Biochemist: A glutamate sits midway along an exposed strand of our target, a PaaI family thioesterase from a Chloroflexota bacterium.

The target reads: MSEPDLETRLAFVREFAQTSPYYKSMGMTLAEVGDGHAVLRLEIQAQHLNADGILHGGVLPAIADGAMGNALRTIRGEGSQVFTAEVNLQFLRPVTGGTLLADGRVVQSGRRLSFAEAEIRDEASGKVYARATGVFIIEAK

The starting minibinder, 67 residues long, reads: MKYSREEAFEVWQELNEIRRKIAEAGGYGYFSFLYVDGPIFDKYRDEIVEALKKWREEAKKELEALQ

Backbone model:
């Protein structure tokens, strides 16, 4: 089977994100997609906060993982499944509210494993909240 | 299979000890997870461990540069 062109792969990633019950439940949307690149957007709302009004510690890893995974999907397209094997995230600054952008980029796309990284920042100010790396398994469907 | 699940976890723990030291030096918190259970992990365990070893060597270099 011939490799799909970039626009076909990007259309797939847009549809993947648009129809995802997980993204809908988490409040994540795809803000930008390109060759080896994906940005997820998340407006911080009550469901992301603990009882004391503090952002749940899992929110940043979740959106980082999503951004990295979608960046890989732009390379691999519909014919592959992307599974997370390992994520590491550094919490650089506290999140005080607003809207998060998780900017994911492919570092290396290998035969069986791929590597990506992400940066999470405030949409309005550009303040960097976190950086992440990830190891992903790529398997043909 | 070259590596056991236990060996994979040990390499990941080693890596995370270095990551913890880097975070302490920079004044950051950190988070890491490894999906170590399930058929897809078992199928790719050897490759995952080799990747973690690569990250470990890069993390060692980063820590040395901070000192």
């Amino acid at each position: 089977m011939s490799e799909p062109d970039l626009e076909t792969r990007l259309a797939f990633v847009r549809e993947f994100a648009q129809t995802s019950p997980y993204y809908k439940s988490m409040g994540m949307t795809l803000a930008e997609v390109g060759d080896g690149h994906a940005v997820l957007r998340l407006e911080i709302q009550a469901q992301h906060l603990n009882a004391d009004g503090i952002l749940h510690g899992g929110v940043l890893p979740a959106i980082a993982d999503g951004a990295m995974g979608n960046a890989l999907r732009t390379i691999r397209g519909e014919g592959s499944q992307v599974f997370t094997a390992e994520v590491n995230l550094q919490f650089l600054r506290p999140v005080t509210g607003g809207t998060l952008l998780a900017d994911g980029r492919v570092v290396q796309s290998g035969r069986r494993l791929s590597f990506a990284e992400a940066e999470i920042r405030d949409e309005a100010s550009g303040k960097v909240y976190a950086r992440a790396t990830g190891v992903f398994i790529i398997e043909a469907k | 299979m070259k590596y056991s699940r236990e060996e994979a976890f040990e390499v990941w723990q080693e890596l995370n000890e270095i990551r913890r030291k880097i975070a302490e030096a920079g004044g950051y918190g950190y988070f890491s997870f490894l999906y170590v259970d399930g058929p897809i992990f078992d199928k790719y365990r050897d490759e995952i461990v080799e990747a973690l070893k690569k990250w470990r060597e890069e993390a060692k270099k980063e820590l040395e540069a901070l000192q």

How do they meet?

Structural biologist: That glutamate is E86, ringed by binder W12, R19, S32, L34 and L52. The binder's strand pairs with the target's, while its second helix covers target L113, F115 and I137. All structures and binding outcomes here are model predictions, not measurements.

Biochemist: Take that design as the template, meaning the best so far. What does the binder substitution S32Y do?

Structural biologist: S32, on the strand, hydrogen-bonds to target E86 and the V87 backbone and touches N88. The mutant is much less likely to bind, by the model. It has no reliable pose; a ring probably cannot fit where the small hydroxyl does.

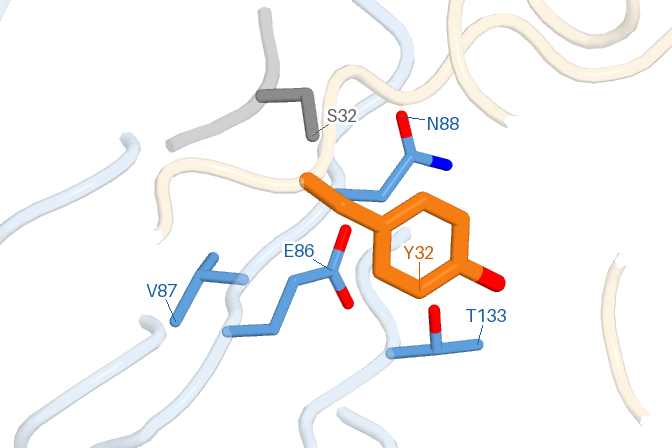
S32Y overlaid on the template's pose near target E86, V87 and N88, with the old side chain gray, the new one orange and the target blue. Only one of the repeated predictions is pictured each time, with dashes for its possible hydrogen bonds; the discussion ignores those that don't recur across predictions.

Biochemist: And R19E/I22L, in the first helix?

Structural biologist: R19 forms a salt bridge with target E86, and I22 grazes Q90. The model makes binding less likely and finds no dependable placement. Repulsion from E86 is plausible, though neither substitution is tested alone.

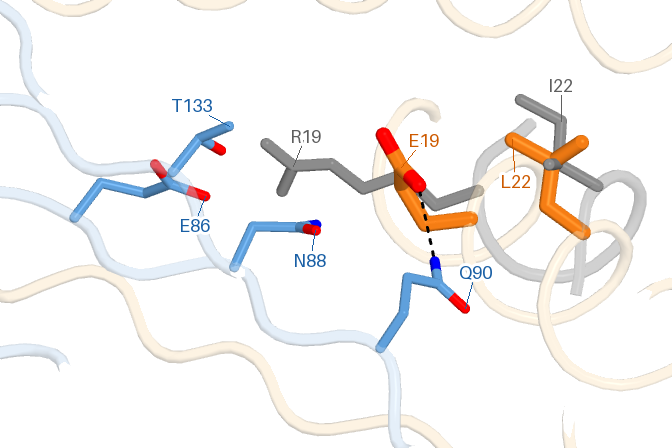
R19E/I22L near target E86, N88 and Q90.

Biochemist: What about K43Y?

Structural biologist: K43, in the second helix, makes a salt bridge to target E139. Predicted binding becomes far less likely. The pose is uncertain, but tyrosine cannot supply the lost positive charge.

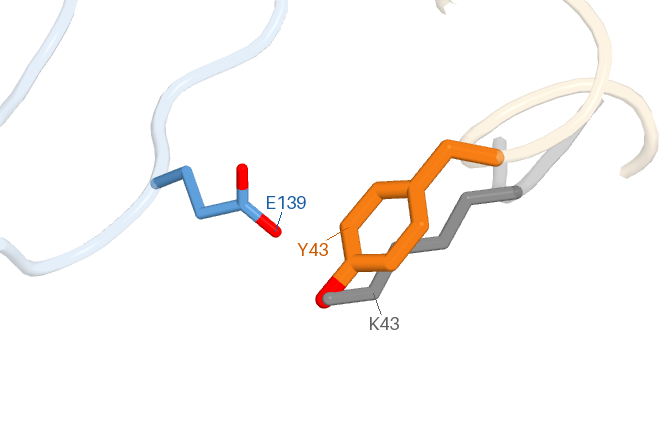
K43Y overlaid on the template's pose beside target E139.

Biochemist: Further along that helix, I48K/K54H?

Structural biologist: I48 rests against target A85, L113 and I137; K54 has no lasting contact. This mutant is much less likely to bind, the model says. No clear pose emerges. I suspect the charge placed in a hydrophobic patch, although both changed together.

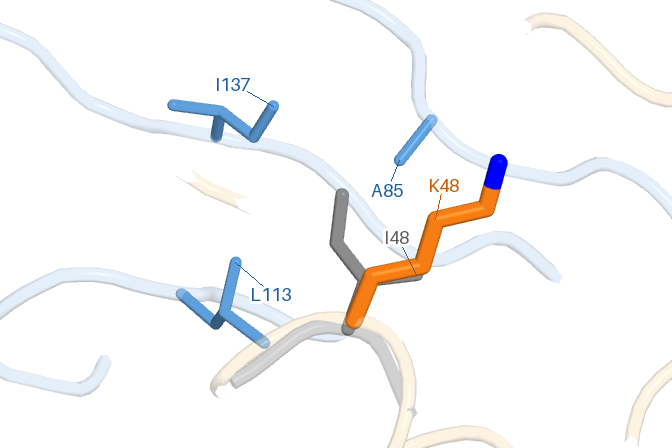
I48K overlaid on the template's pose among target A85, L113 and I137.

Biochemist: How does Y28L fare?

Structural biologist: Y28, in the loop before the strand, leans on target L92. The modelled chance of binding is about unchanged. Leucine touches F91 through P94 and makes a backbone bond to F91, but contacts with F83 and R112 disappear elsewhere, perhaps offsetting that. The template keeps tyrosine.

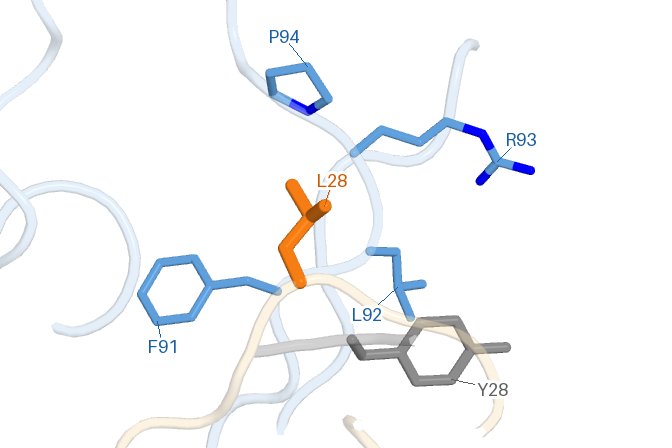
Y28L beside target F91, L92, R93 and P94.

Biochemist: And A51R?

Structural biologist: A51, in the second helix, touches target F115. By the model, binding is far less likely. With no trustworthy pose, I can only infer that this spot lacks room for a long, charged side chain.

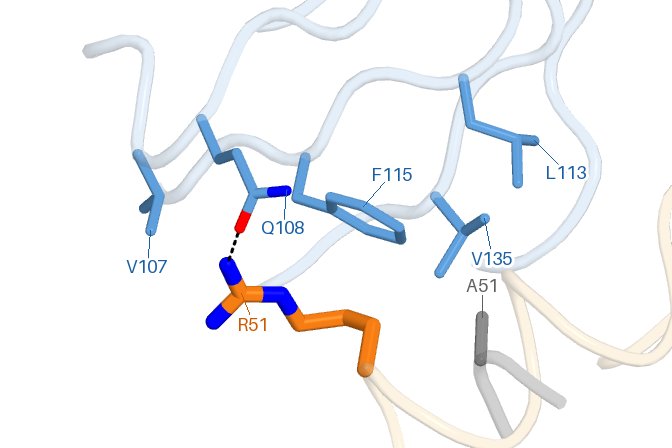
A51R near target L113, F115 and V135.

Biochemist: What happens with G29S/Y44F?

Structural biologist: G29 pairs its backbone with target F91. Y44, in the second helix, contacts R112, I137 and E139, hydrogen-bonding to the last. The mutant is predicted to be about as likely to bind as the template, which stays. Serine preserves the pairing and phenylalanine still meets R112 and I137, so the hydroxyl seems dispensable.

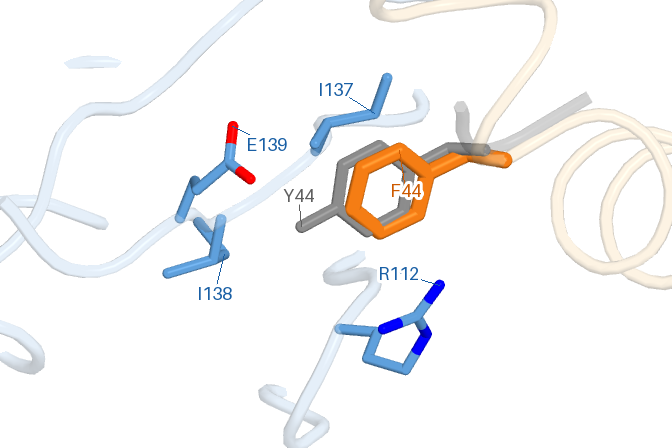
Y44F near target R112, I137 and E139.

Biochemist: Suppose we combine substitutions as K43Y/E47I?

Structural biologist: K43 pairs with target E139, while E47 bridges to R112 and touches L113. The model rates this mutant less likely to bind. Its placement is unresolved. Two salt bridges are removed, yet the drop is milder than for K43Y alone, which the contacts don't explain.

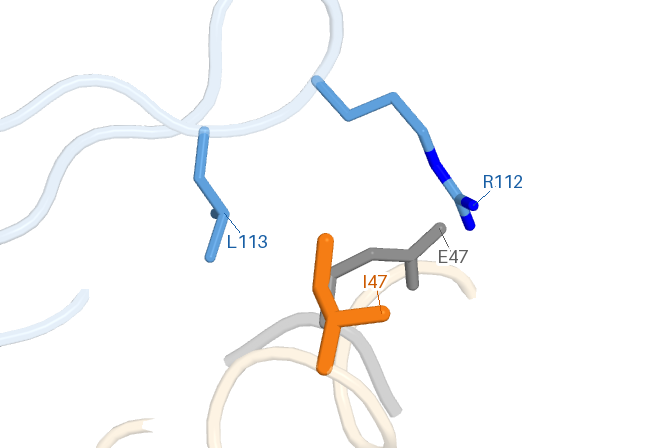
E47I beside target R112 and L113.

Biochemist: Back on the strand, F31V?

Structural biologist: F31 lies against target P61 and F91 and pairs with the L89 backbone. This mutant is much more likely to bind, by the model, and becomes the template. Valine retains those contacts, while binder R19 and A23 gain hydrogen bonds with Q90, and Y28 one with F91. A few contacts elsewhere go. Valine favors strands, and its smaller size may let the neighbors settle closer.

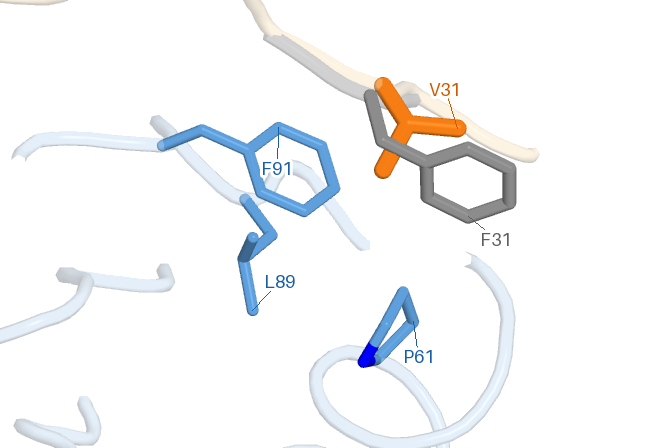
F31V near target P61, L89 and F91.

Biochemist: From there, Y28I/E47R?

Structural biologist: Y28 now lies along target F91 through P94, and E47 bridges to R112. Binding is computed to be far less likely. Isoleucine touches only Q90 and L92, losing the F91 backbone bond, and R47 puts positive charge beside R112. Either could be responsible.

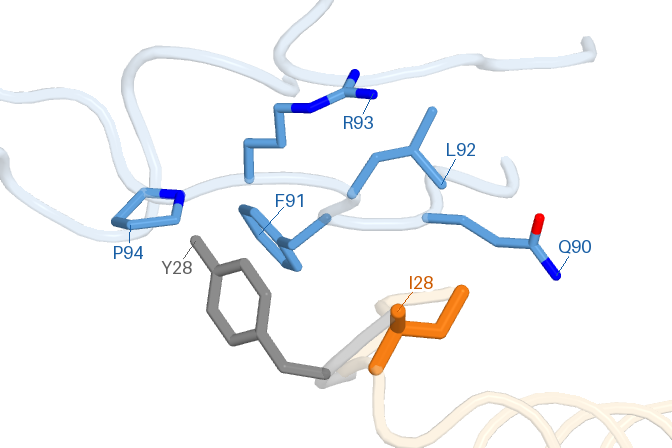
Y28I near target Q90, F91 and L92.

Biochemist: What of G26S/I48G?

Structural biologist: G26, in the first helix, brushes target L92; I48 contacts A85 and I137. The model finds binding much less likely and settles on no pose. Glycine would strip away hydrophobic contact and may loosen the helix, though G26S could contribute.

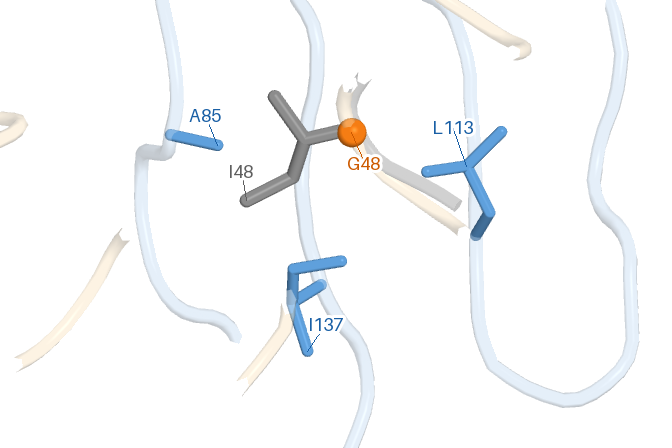
I48G overlaid on the template's pose near target A85, L113 and I137.

Biochemist: And A23I?

Structural biologist: A23, in the first helix, hydrogen-bonds through its backbone to target Q90. The mutant is less likely to bind, according to the model. Isoleucine presses against Q90 without that bond, so its bulk may disturb the approach.

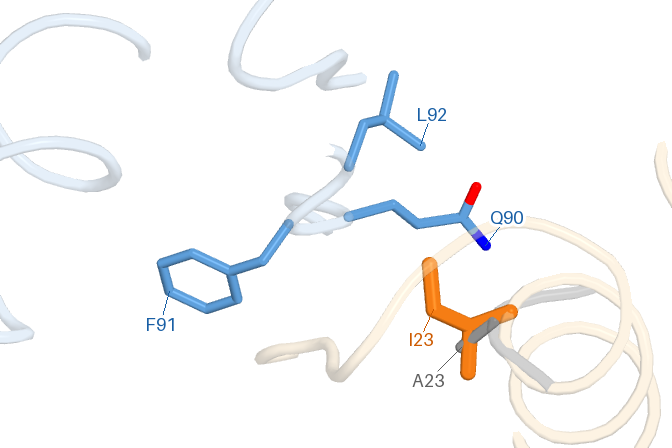
A23I near target Q90, F91 and L92.

Biochemist: How about the two loop tyrosines, Y28W/Y35I?

Structural biologist: Y28 runs along target F91 through P94, and Y35 touches A85 and pairs with its backbone. Predicted binding is less likely. I35 keeps that pairing and adds T84. W28 hydrogen-bonds to Q90 but loses R93, P94 and the F91 backbone bond. The larger ring may shift the loop, but the two effects aren't separable.

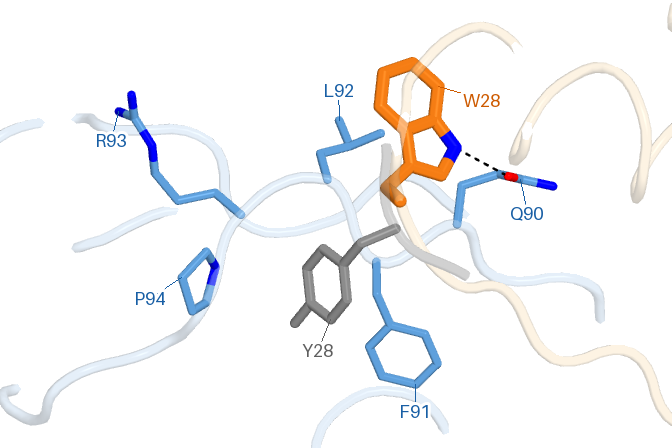
Y28W beside target Q90, F91 and L92.

Biochemist: What does W55R do?

Structural biologist: W55, in the second helix, sits against target F115 and T133. By the model, the mutant is more likely to bind, so it takes over as template. Arginine keeps T133 and hydrogen-bonds to the G134 backbone, which its reach probably allows. Meanwhile binder Y28 gains a bond to Q90 and loses its F91 bond, and R19 and A23 release Q90.

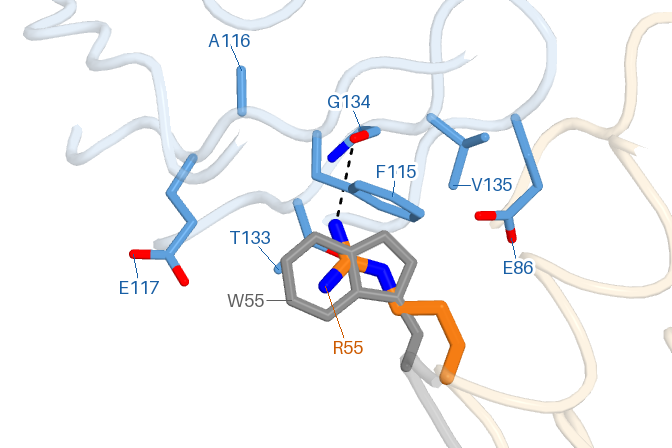
W55R near target F115, T133 and G134.

Biochemist: And A51E/R55H?

Structural biologist: A51 now nestles among target L113, F115 and V135, and R55 holds the G134 backbone. The modelled likelihood of binding falls. Glutamate retains only F115, and histidine merely skims the surface, without the G134 bond. Both a charge in a hydrophobic spot and a shorter reach could matter.

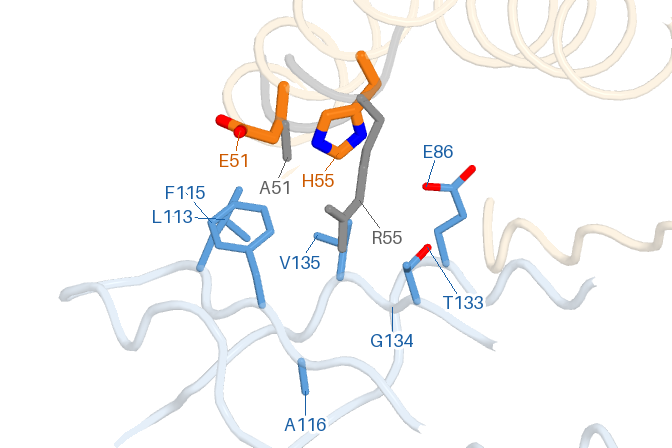
A51E/R55H near target F115, G134 and V135.

Biochemist: What about A25L/G29Q?

Structural biologist: A25, in the first helix, has no persistent target contact, and G29 pairs with the F91 backbone. The model judges this mutant more likely to bind, and it becomes the template. L25 stays off the target and Q29 keeps the same pairing, so contacts don't explain the gain. The binder's own fold might be steadier.

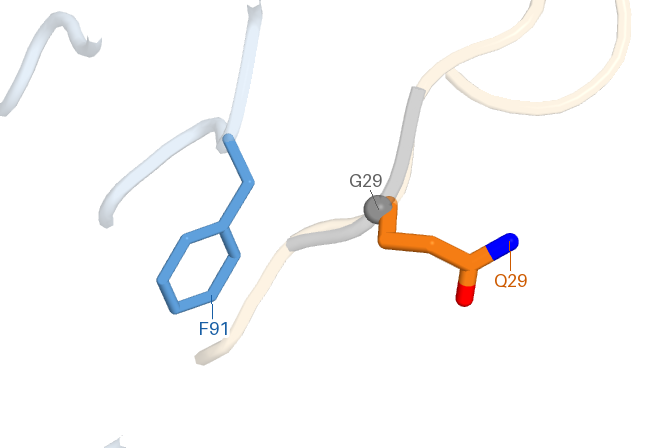
G29Q beside target F91.

Biochemist: And Y28R?

Structural biologist: Y28 here hydrogen-bonds to target Q90 and touches both Q90 and L92. The mutant is far less likely to bind, in the model's estimate. Arginine keeps only L92, and binder A51 loses L113 and V135. Since leucine was tolerated earlier, hydrophobic character may matter more than the Q90 bond.

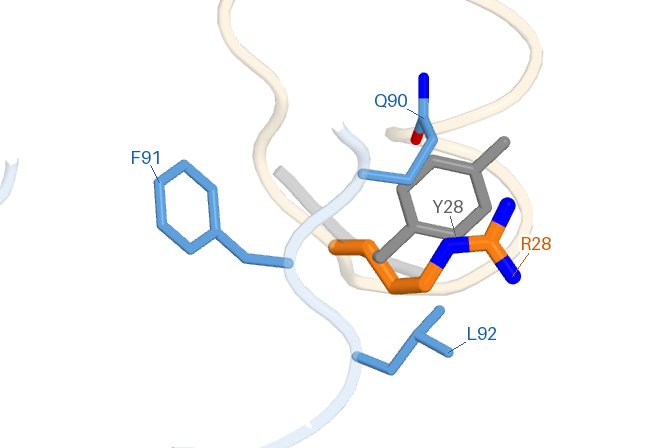
Y28R near target Q90, F91 and L92.

Biochemist: Which design comes out best?

Structural biologist: The one carrying A25L/G29Q/F31V/W55R. It is predicted to be much more likely to bind than the start, with a confidently modelled interface.

Its sequence is: MKYSREEAFEVWQELNEIRRKIAELGGYQYVSFLYVDGPIFDKYRDEIVEALKKRREEAKKELEALQ

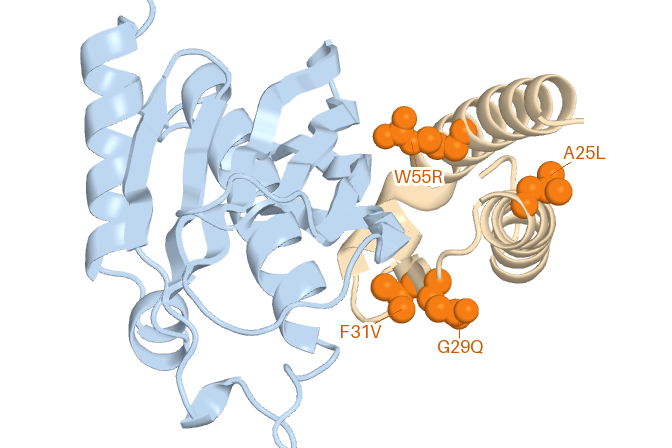
The final complex, with the target pale blue, the binder pale orange and the changed side chains as orange spheres.

Biochemist: So what does this target want?

Structural biologist: The predictions favor a binder whose residues 29 to 35 pair with the target backbone at F91, L89, V87 and A85, with compact valine at 31. Around target E86, they favor small, polar S32 and positive R19, with W12 alongside. On the second helix, they favor K43 opposite target E139, a ring at 44, hydrophobic I48, small A51, and arginine at 55 reaching the G134 backbone. Tyrosine suits 28, and leucine matched it in the starting design. They disfavor bulk at 23 or 32 and arginine at 28 or 51. With less certainty, because those substitutions came in pairs, they also disfavor charge or glycine at 48 and like charges facing target E86 or R112.